Fitting a helical minibinder to an RpfE-type regulatory protein

This site asks a binder to cover greasy side chains while also satisfying the polar and charged groups among them. The target, an RpfE-type regulatory protein from Burkholderiales, offers leucines on its strands beside a helical surface that mixes methionine with threonine, glutamines and arginines. Burying such a surface strips water from its polar groups, which then need new partners.

The target sequence: MSEHLLLSDLPPTSPALAQLLAQPGLPATAALCRQAVVLEQEAPREDAQAAWLTPAERWLLHALRLDGTGAEQAPWARLAALADGVSDAFPADQALCLLTPAHLRLGRDSLSLTDPATLDLRADEAQPLFAAVEPLFASAGWTLRRVTPLRWYAAHPSLSAVVTAGVARALGRGVAAWMPGGPAARPWRQLLTEVQMTWQHHAVNEARDQRGLPDINTLWIHGCGPLAADWRSPMRLAEQAHDGDAVSDPALAAALRGLALRPRNGPLDILRIFDARALLADDPAAGLRQLDASLSAAIAQAVQQTGGVRLTLAGELRWRTLQIRRPQGWKFWQRADFLAQFHGL

The starting binder, 94 residues long: RRRRRRDDDDDDDDDDEDYEERRRLLRKLMKLIVLFRILYYRYADSSDDNSGDGDEPDEDFEEFRRAFEEVLRRIQEAVEEFEELLRRERRRRR

Co-folded model of the target and the binder:
Amino acid sequence: MSEHLLLSDLPPTSPALAQLLAQPGLPATAALCRQAVVLEQEAPREDAQAAWLTPAERWLLHALRLDGTGAEQAPWARLAALADGVSDAFPADQALCLLTPAHLRLGRDSLSLTDPATLDLRADEAQPLFAAVEPLFASAGWTLRRVTPLRWYAAHPSLSAVVTAGVARALGRGVAAWMPGGPAARPWRQLLTEVQMTWQHHAVNEARDQRGLPDINTLWIHGCGPLAADWRSPMRLAEQAHDGDAVSDPALAAALRGLALRPRNGPLDILRIFDARALLADDPAAGLRQLDASLSAAIAQAVQQTGGVRLTLAGELRWRTLQIRRPQGWKFWQRADFLAQFHGL
Amino acid sequence: RRRRRRDDDDDDDDDDEDYEERRRLLRKLMKLIVLFRILYYRYADSSDDNSGDGDEPDEDFEEFRRAFEEVLRRIQEAVEEFEELLRRERRRRR
């Protein structure tokens, strides 16, 4: 049984963040990583900023032994559906997607996605919106279920070749690059057009306008990918034991809960995730102090209990996995530069 | 709403209702313009790889055209509603 720590979604380094990383940085964590070695890392990619999956998602596919999933696909919707208890409502041999009611905001030269979590979409609003479009899905041969206001599931044979991007990938950017393209996505694009036409003057959206709230003018499609029926998870999530060890993306959090529904036989590796983007969003200095405390505590505990731990750093471009072991005094010359491990990520 | 009816002047109440209806219609038009722009962005992104090889009809363009025509029809209807509101206001002032 091994423990894996993932520091996910490291934000792009601003000048202010770079200064904070240099001083004070993560001093307790760096001290524990003095003899760490690079165990594994992604090769650099020229198109890394255009990749549909984030480095954290690509590492998760690798660690979960899902590397054989279609190019740029991940089975997050199917895993989330297992956790939600609705996977059996969909054909077992079809890829699933998540659909999230959302707001596309039109700027002068761009479309952007408003964070769906901030829309305040209530269950008594989501139900009529769902009811209005459910016949459209059925007529087009799609299976559709709503579990929460922001978490709907759909299946269609075309999804086997559709590439999608998560909400976190699309936020704060022009969204055109993250909308599914190409012939495989044509059934989805046609259906989405009908959804948008139906909701454009829906009573829910008129009421939202009167309240000064954004209308619900799209469904964001994400988490699309197949999951082999015989796949078994080599990992389980650790119970939350440290401040800051959490998955803040609700769709990915739901998917990771699904790991428990299909465990492999024998011992499971333990996965613990620290969401760097969330921790560093509002107050990077305080976020780094909190991260240093929680990450160093997790490392120290794992080293004490099993003699080692793996720490994966996932940035904007690529991921890198460090092996951390109990310090050995006879290796006094080994002094890894922990901050150098963030370069190029 | 910011203002409640507090006056026994019926002309003021009618003017408030017309003002609110005008605002609703203008908002409806703005949302249709947004939908139009969303459809355009979707077509532009989806057509980059499909427009290559010869004289075949572009199915993505035909789907966009049908959706575009429907949005235009709805815009025309909203404009007609707005024109009727303006005609009603004019009749009341006489």
């Amino acid at each position: 049984m091994s423990e894996h720590l993932l520091l996910s979604d490291l934000p792009p380094t601003s000048p202010a963040l770079a200064q904070l990383l240099a001083q004070p940085g993560l001093p307790a964590t760096a001290a524990l990583c003095r003899q760490a070695v690079v165990l594994e890392q992604e090769a650099p990619r020229e198109d890394a900023q255009a990749a549909w999956l984030t480095p954290a998602e690509r590492w998760l596919l690798h660690a979960l032994r899902l590397d054989g999933t279609g190019a740029e696909q991940a089975p997050w919707a199917r895993l989330a559906a297992l956790a939600d208890g609705v996977s059996d409502a969909f054909p077992a041999d079809q890829a699933l997607c998540l659909l999230t009611p959302a707001h596309l905001r039109l700027g002068r030269d761009s479309l952007s996605l408003t964070d769906p979590a901030t829309l305040d979409l209530r269950a008594d609003e989501a139900q009529p919106l769902f009811a209005a479009v459910e016949p459209l899905f059925a007529s087009a041969g799609w299976t559709l279920r709503r579990v929460t206001p922001l978490r709907w599931y759909a299946a269609h044979p075309s999804l086997s070749a559709v590439v999608t991007a998560g909400v976190a990938r699309a936020l704060g950017r022009g969204v055109a690059a993250w909308m599914p393209g190409g012939p495989a996505a044509r059934p989805w694009r046609q259906l989405l057009t009908e959804v948008q036409m139906t909701w454009q003057h829906h009573a829910v959206n008129e009421a939202r306008d009167q309240r000064g709230l954004p209308d619900i003018n799209t469904l964001w499609i994400h988490g699309c990918g197949p999951l082999a029926a015989d796949w078994r998870s080599p990992m389980r999530l650790a119970e939350q034991a440290h401040d800051g060890d959490a998955v803040s993306d609700p769709a990915l959090a739901a998917a990771l809960r699904g790991l428990a529904l299909r465990p492999r036989n024998g011992p499971l590796d333990i996965l613990r995730i620290f969401d760097a983007r969330a921790l560093l969003a509002d107050d990077p200095a305080a976020g780094l102090r909190q991260l240093d405390a929680s990450l160093s505590a997790a490392i120290a505990q794992a080293v004490q209990q099993t003699g080692g731990v793996r720490l994966t750093l996932a940035g904007e471009l690529r991921w890198r996995t460090l092996q951390i072991r109990r310090p050995q005094g006879w290796k006094f010359w080994q002094r890894a530069d922990f901050l150098a491990q963030f370069h190029g990520l | 709403r910011r203002r409640r009816r507090r006056d026994d002047d019926d002309d003021d109440d009618d003017d408030d209702e017309d003002y609110e209806e005008r605002r609703r219609l203008l908002r409806k038009l703005m949302k249709l313009i947004v939908l139009f722009r969303i459809l355009y962005y979707r077509y532009a992104d989806s057509s980059d790889d499909n427009s290559g090889d010869g004289d075949e009809p572009d199915e993505d363009f035909e789907e966009f055209r049908r959706a575009f025509e429907e949005v235009l029809r709805r815009i025309q209807e909203a404009v007609e509603e707005f024109e009727e509101l303006l005609r009603r206001e004019r009749r009341r002032r006489r």

The binder's first helix lies against the target's L104, L106 and L111 and the stretch from R189 to D209, while its second helix meets R186, R189, Q190 and M197. All structures and outcomes here are computed, and none has been confirmed by experiment. Each round makes substitutions in the parent, the best binder so far, and is judged against it.

Round 1 tries L39→K + R74→Q, and the predicted outcome for engagement of the target is a large loss. In the parent, L39 rests on the target's T193, and R74 lies against its M197 and hydrogen-bonds to that residue's backbone. The variant cannot be placed reliably, so its contacts are unknown. Burying a lysine could be costly, as could shortening the arginine, but the two effects cannot be separated. The parent stays.

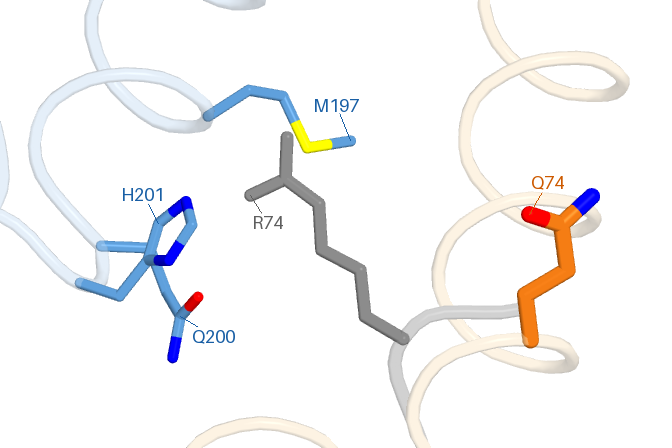
R74→Q, with the variant laid onto the parent's pose near target M197, Q200 and H201; close-ups show the old side chain gray, the new one orange and target residues blue. Only one of the repeated predictions is pictured each time, with dashes for its possible hydrogen bonds; only those that persist from model to model count as bonds in the text.

Round 2 makes R74→S alone, and the prediction is that it weakens binding. Serine only grazes the target's H201, giving up both the hydrogen bond and the packing at M197. Binder A67 now meets M197, but L32 loses the target's Q200. Arginine probably suits this position because it combines a long stem for packing with a hydrogen-bonding tip. R74 is kept.

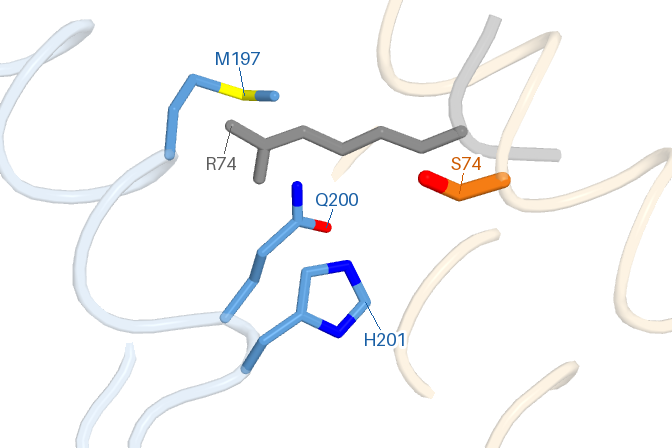
R74→S beside target M197, Q200 and H201.

Under round 3's A67→F + E70→K, interaction with the target is predicted to be strongly disfavoured. The small A67 hardly reaches the target's T193 and M197, whereas phenylalanine presses on T193 and E194. Position 70 lies against M197 with either charge. The contacts do not explain so large a drop, though a bulky ring beside a carboxylate is one suspect. Neither substitution is retained.

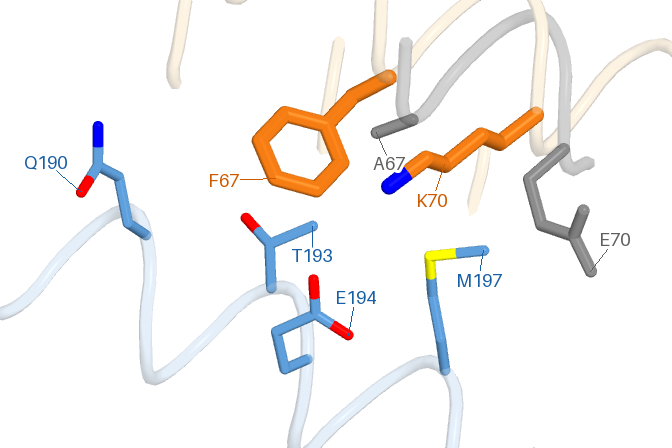
A67→F + E70→K near target Q190, T193, E194 and M197.

Round 4 brings V34→T, and the computed outcome is an improvement. Both side chains sit against the target's L106, so the contacts leave the gain unexplained. Threonine keeps valine's branched shape but trades a methyl for a hydroxyl, which might suit a partly exposed position. This variant becomes the parent.

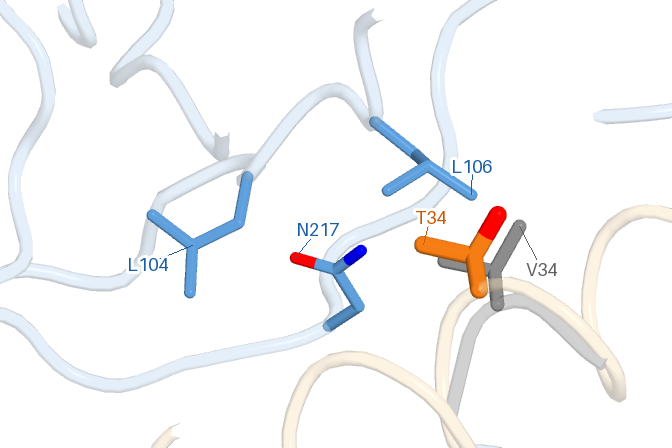
V34→T beside target L104, L106 and N217.

In round 5, L32→F + D60→S is expected to weaken binding sharply. The parent's L32 leans on the target's Q200, and D60 forms a salt bridge with its R186. No trustworthy pose emerges for the variant. The ring may crowd its neighbours, or the missing charge may loosen the second helix. Both substitutions are dropped.

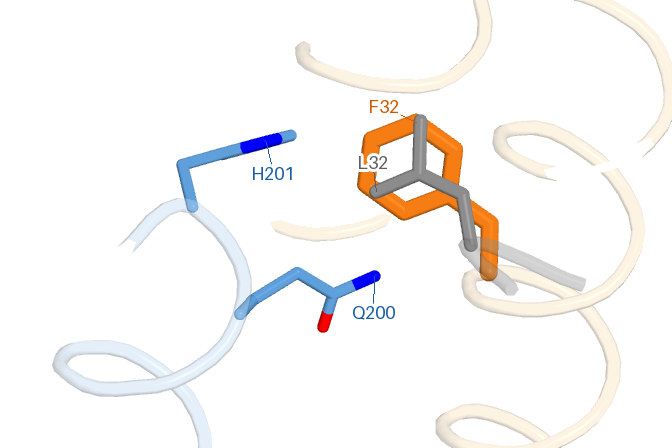
L32→F near target Q200 and H201.

With D45→K + E63→D in round 6, the modelled interaction is favoured. D45 has no lasting contact, while the longer lysine reaches the target's A176. E63 touches the target's Q190 but lies near its E194, a like charge. The shorter aspartate keeps the Q190 contact, adds a hydrogen bond to it and no longer shows that repulsion. Either substitution could account for the gain, and both are carried forward.

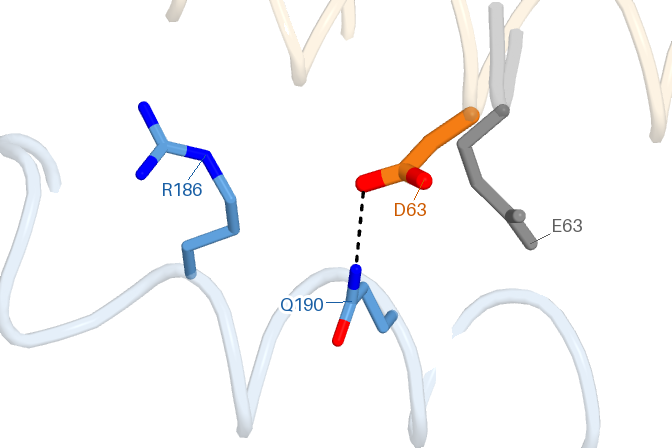
E63→D beside target R186 and Q190.

For round 7, K31→R + L39→F, the predicted outcome is essentially no change. Arginine keeps lysine's salt bridge to the target's D209, adds one to E206, touches D215 and hydrogen-bonds to the Q200 backbone. Phenylalanine spreads from the target's T193 onto Q196 and M197. Meanwhile binder R27 loses its salt bridge to D209, and R42 rearranges. New contacts can come at the expense of old ones, and the parent stands.

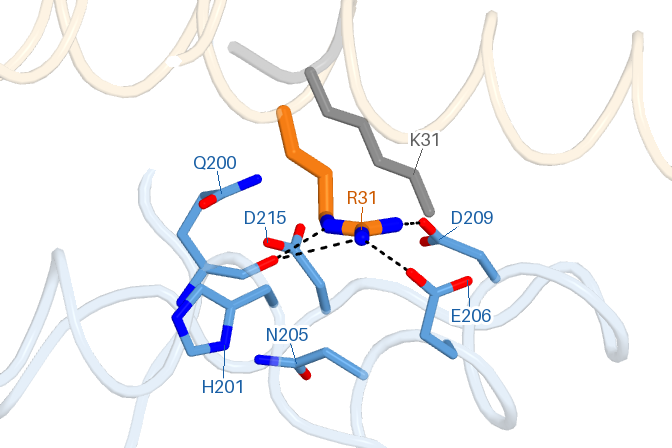
K31→R among target Q200, E206, D209 and D215.

Round 8's D49→S is expected to leave binding about the same. Aspartate only brushes the target's G181 and G182, and serine makes no persistent contact, so there is presumably little to lose. D49 remains.

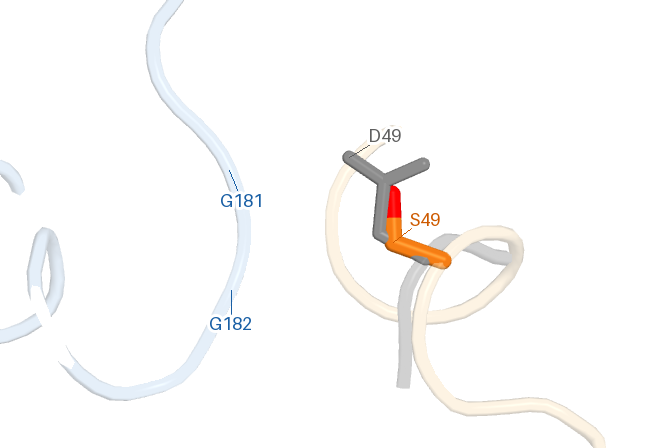
D49→S near target G181 and G182.

Under R91→A in round 9, the computed interaction is essentially unaffected. Neither side chain, near the end of the binder's second helix, holds any contact with the target, which probably explains the indifference. The parent is unchanged.

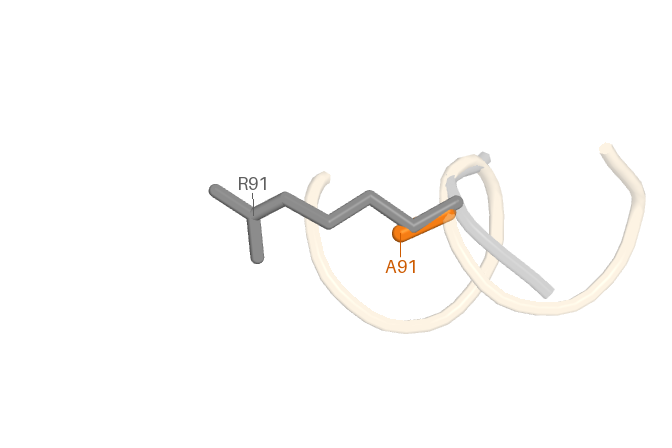
R91→A, with no target residue close enough to draw.

Round 10 takes K31→R by itself, and the modelled outcome is no real change. Arginine again pairs with the target's D209 and reaches D215 and the Q200 backbone, and binder R27 again loses its salt bridge. The two basic residues may be competing for one carboxylate. K31 stays.

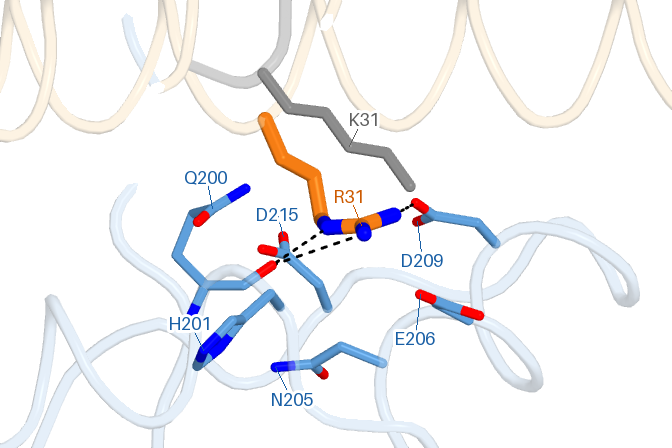
K31→R near target Q200, D209 and D215.

In round 11, the prediction is that R37→H + L39→F strengthens binding. Histidine keeps arginine's contact with the target's L106 but gives up a hydrogen bond to the G107 backbone. F39 again covers the target's T193, Q196 and M197, while binder L35 leaves M197 and Y41 gains a hydrogen bond to the target's D109 backbone. Broader burial by the ring is an appealing explanation, yet F39 brought no gain alongside R31, and H37 has not been tried alone. The pair shares the credit and enters the parent.

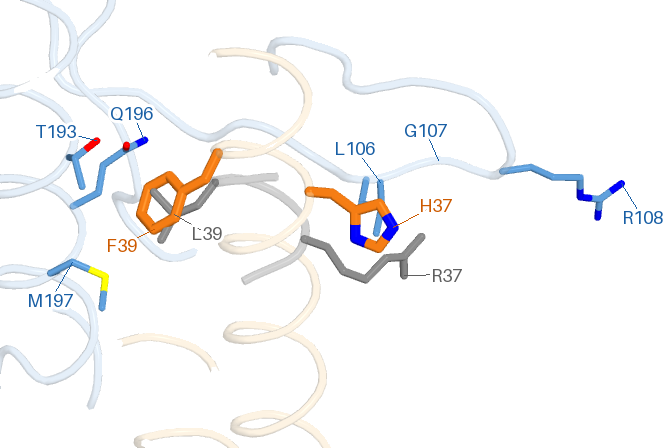
R37→H + L39→F with target L106, G107, T193, Q196 and M197.

Under round 12's R42→F + K45→Y, interaction is predicted to be disfavoured. R42 lies along the target's R189 and L192 and hydrogen-bonds to T193 and Q196. Phenylalanine extends the packing to M179 but cannot make those bonds. In this parent, K45 touches the target's M179 and bonds to the A177 backbone, whereas tyrosine merely rests on A176 and A177. Binder D60 also loses its salt bridge to the target's R189. Trading polar partners for ring contacts seems a poor bargain here, and the parent is kept.

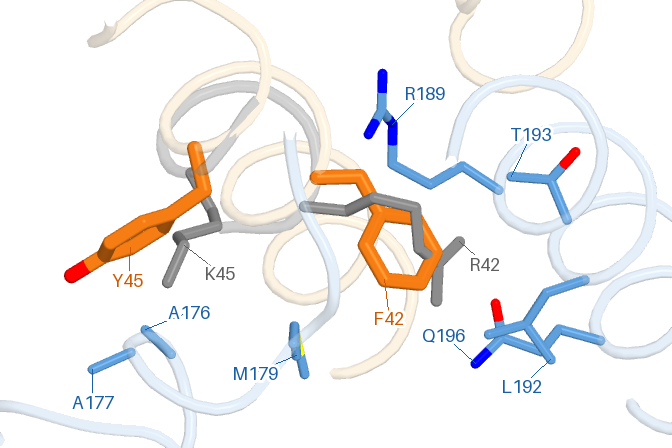
R42→F + K45→Y among target A176, A177, M179, R189, L192, T193 and Q196.

Round 13 tries R42→Y + R66→Q, and the computed outcome is a loss. Tyrosine packs widely and keeps a hydrogen bond to the target's Q196, but not to T193. Glutamine at 66 makes no lasting contact, removing a like charge from beside the target's R186. Both variants with a ring at 42 fare worse, which suggests that arginine's flexible, polar tip matters, although each carries a second substitution. The parent stays.

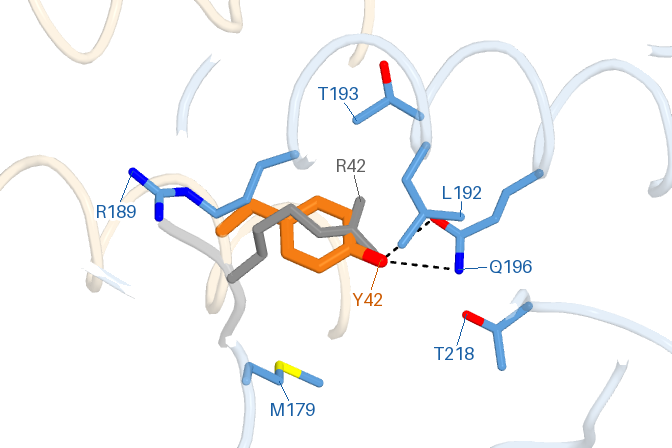
R42→Y among target M179, R189, L192, T193 and Q196.

Round 14's S51→G is expected to leave binding much as it is. The position lies in the binder's connecting loop and has no settled target contact as either residue. It is not adopted.

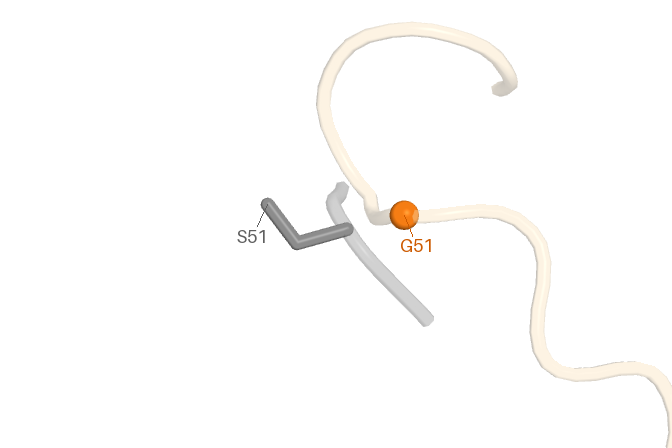
S51→G, with no target residue near enough to show.

With S46→A + S51→G in round 15, the modelled interaction is largely unaffected. Alanine sits against the target's R189 as serine does, so the hydroxyl seems dispensable, and position 51 remains out of contact. Binder K45 loses its bond to the target's A177 backbone at no evident cost. The parent is retained.

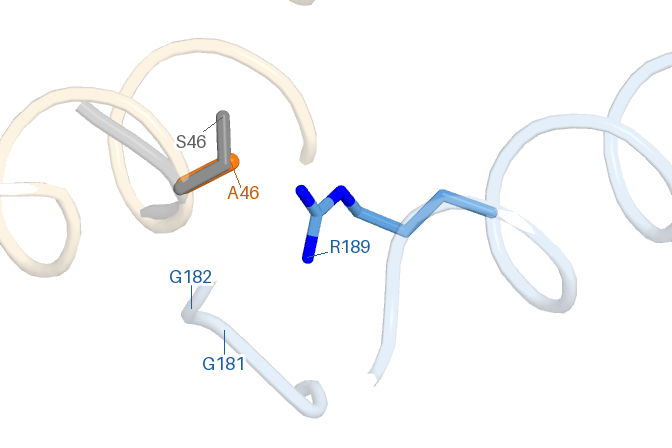
S46→A near target G181, G182 and R189.

The best design overall is the round 11 variant, carrying V34→T + R37→H + L39→F + D45→K + E63→D. Its interface is confidently modelled, and it is predicted to engage the target far better than the starting binder.

Its sequence: RRRRRRDDDDDDDDDDEDYEERRRLLRKLMKLITLFHIFYYRYAKSSDDNSGDGDEPDEDFEDFRRAFEEVLRRIQEAVEEFEELLRRERRRRR

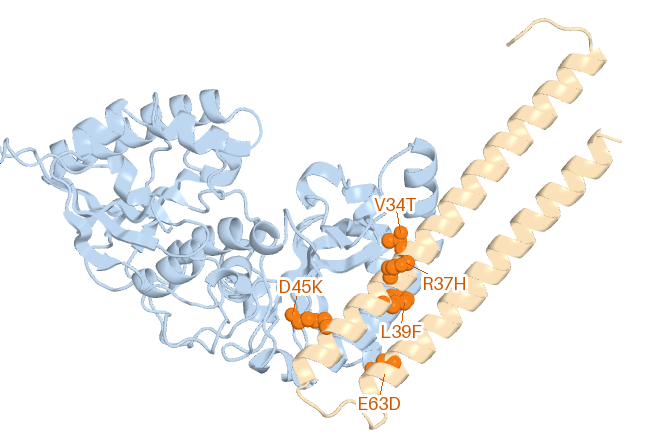
The final complex, with the target pale blue, the binder pale orange and side chains that differ from the start as orange spheres.

The predictions favour a first helix that fits snugly against the target's strands, with T34 and H37 on L106, I38 on L104 and L111, and Y41 on L111, though the last two positions were never varied. Against the target's helical surface, they favour nonpolar binder residues at 32, 35 and 39 covering T193, Q196, M197 and Q200.

Around that core, the models prefer long, hydrogen-bonding side chains: binder R42 for the target's T193 and Q196, K45 for the loop around A177, and R74 for M197. Charges complement the target, with basic residues at binder 27 and 31 facing D209, and acids at 59, 60 and 63 facing R186, R189 and Q190.

The clearest thing to avoid is cutting R74 down to serine. Rings at 32, 42, 45 or 67, lysine at 39 or 70, and loss of the acid at 60 are also suspect, though each was seen only in a paired substitution. The changes tried at 46, 49, 51 and 91 make little predicted difference.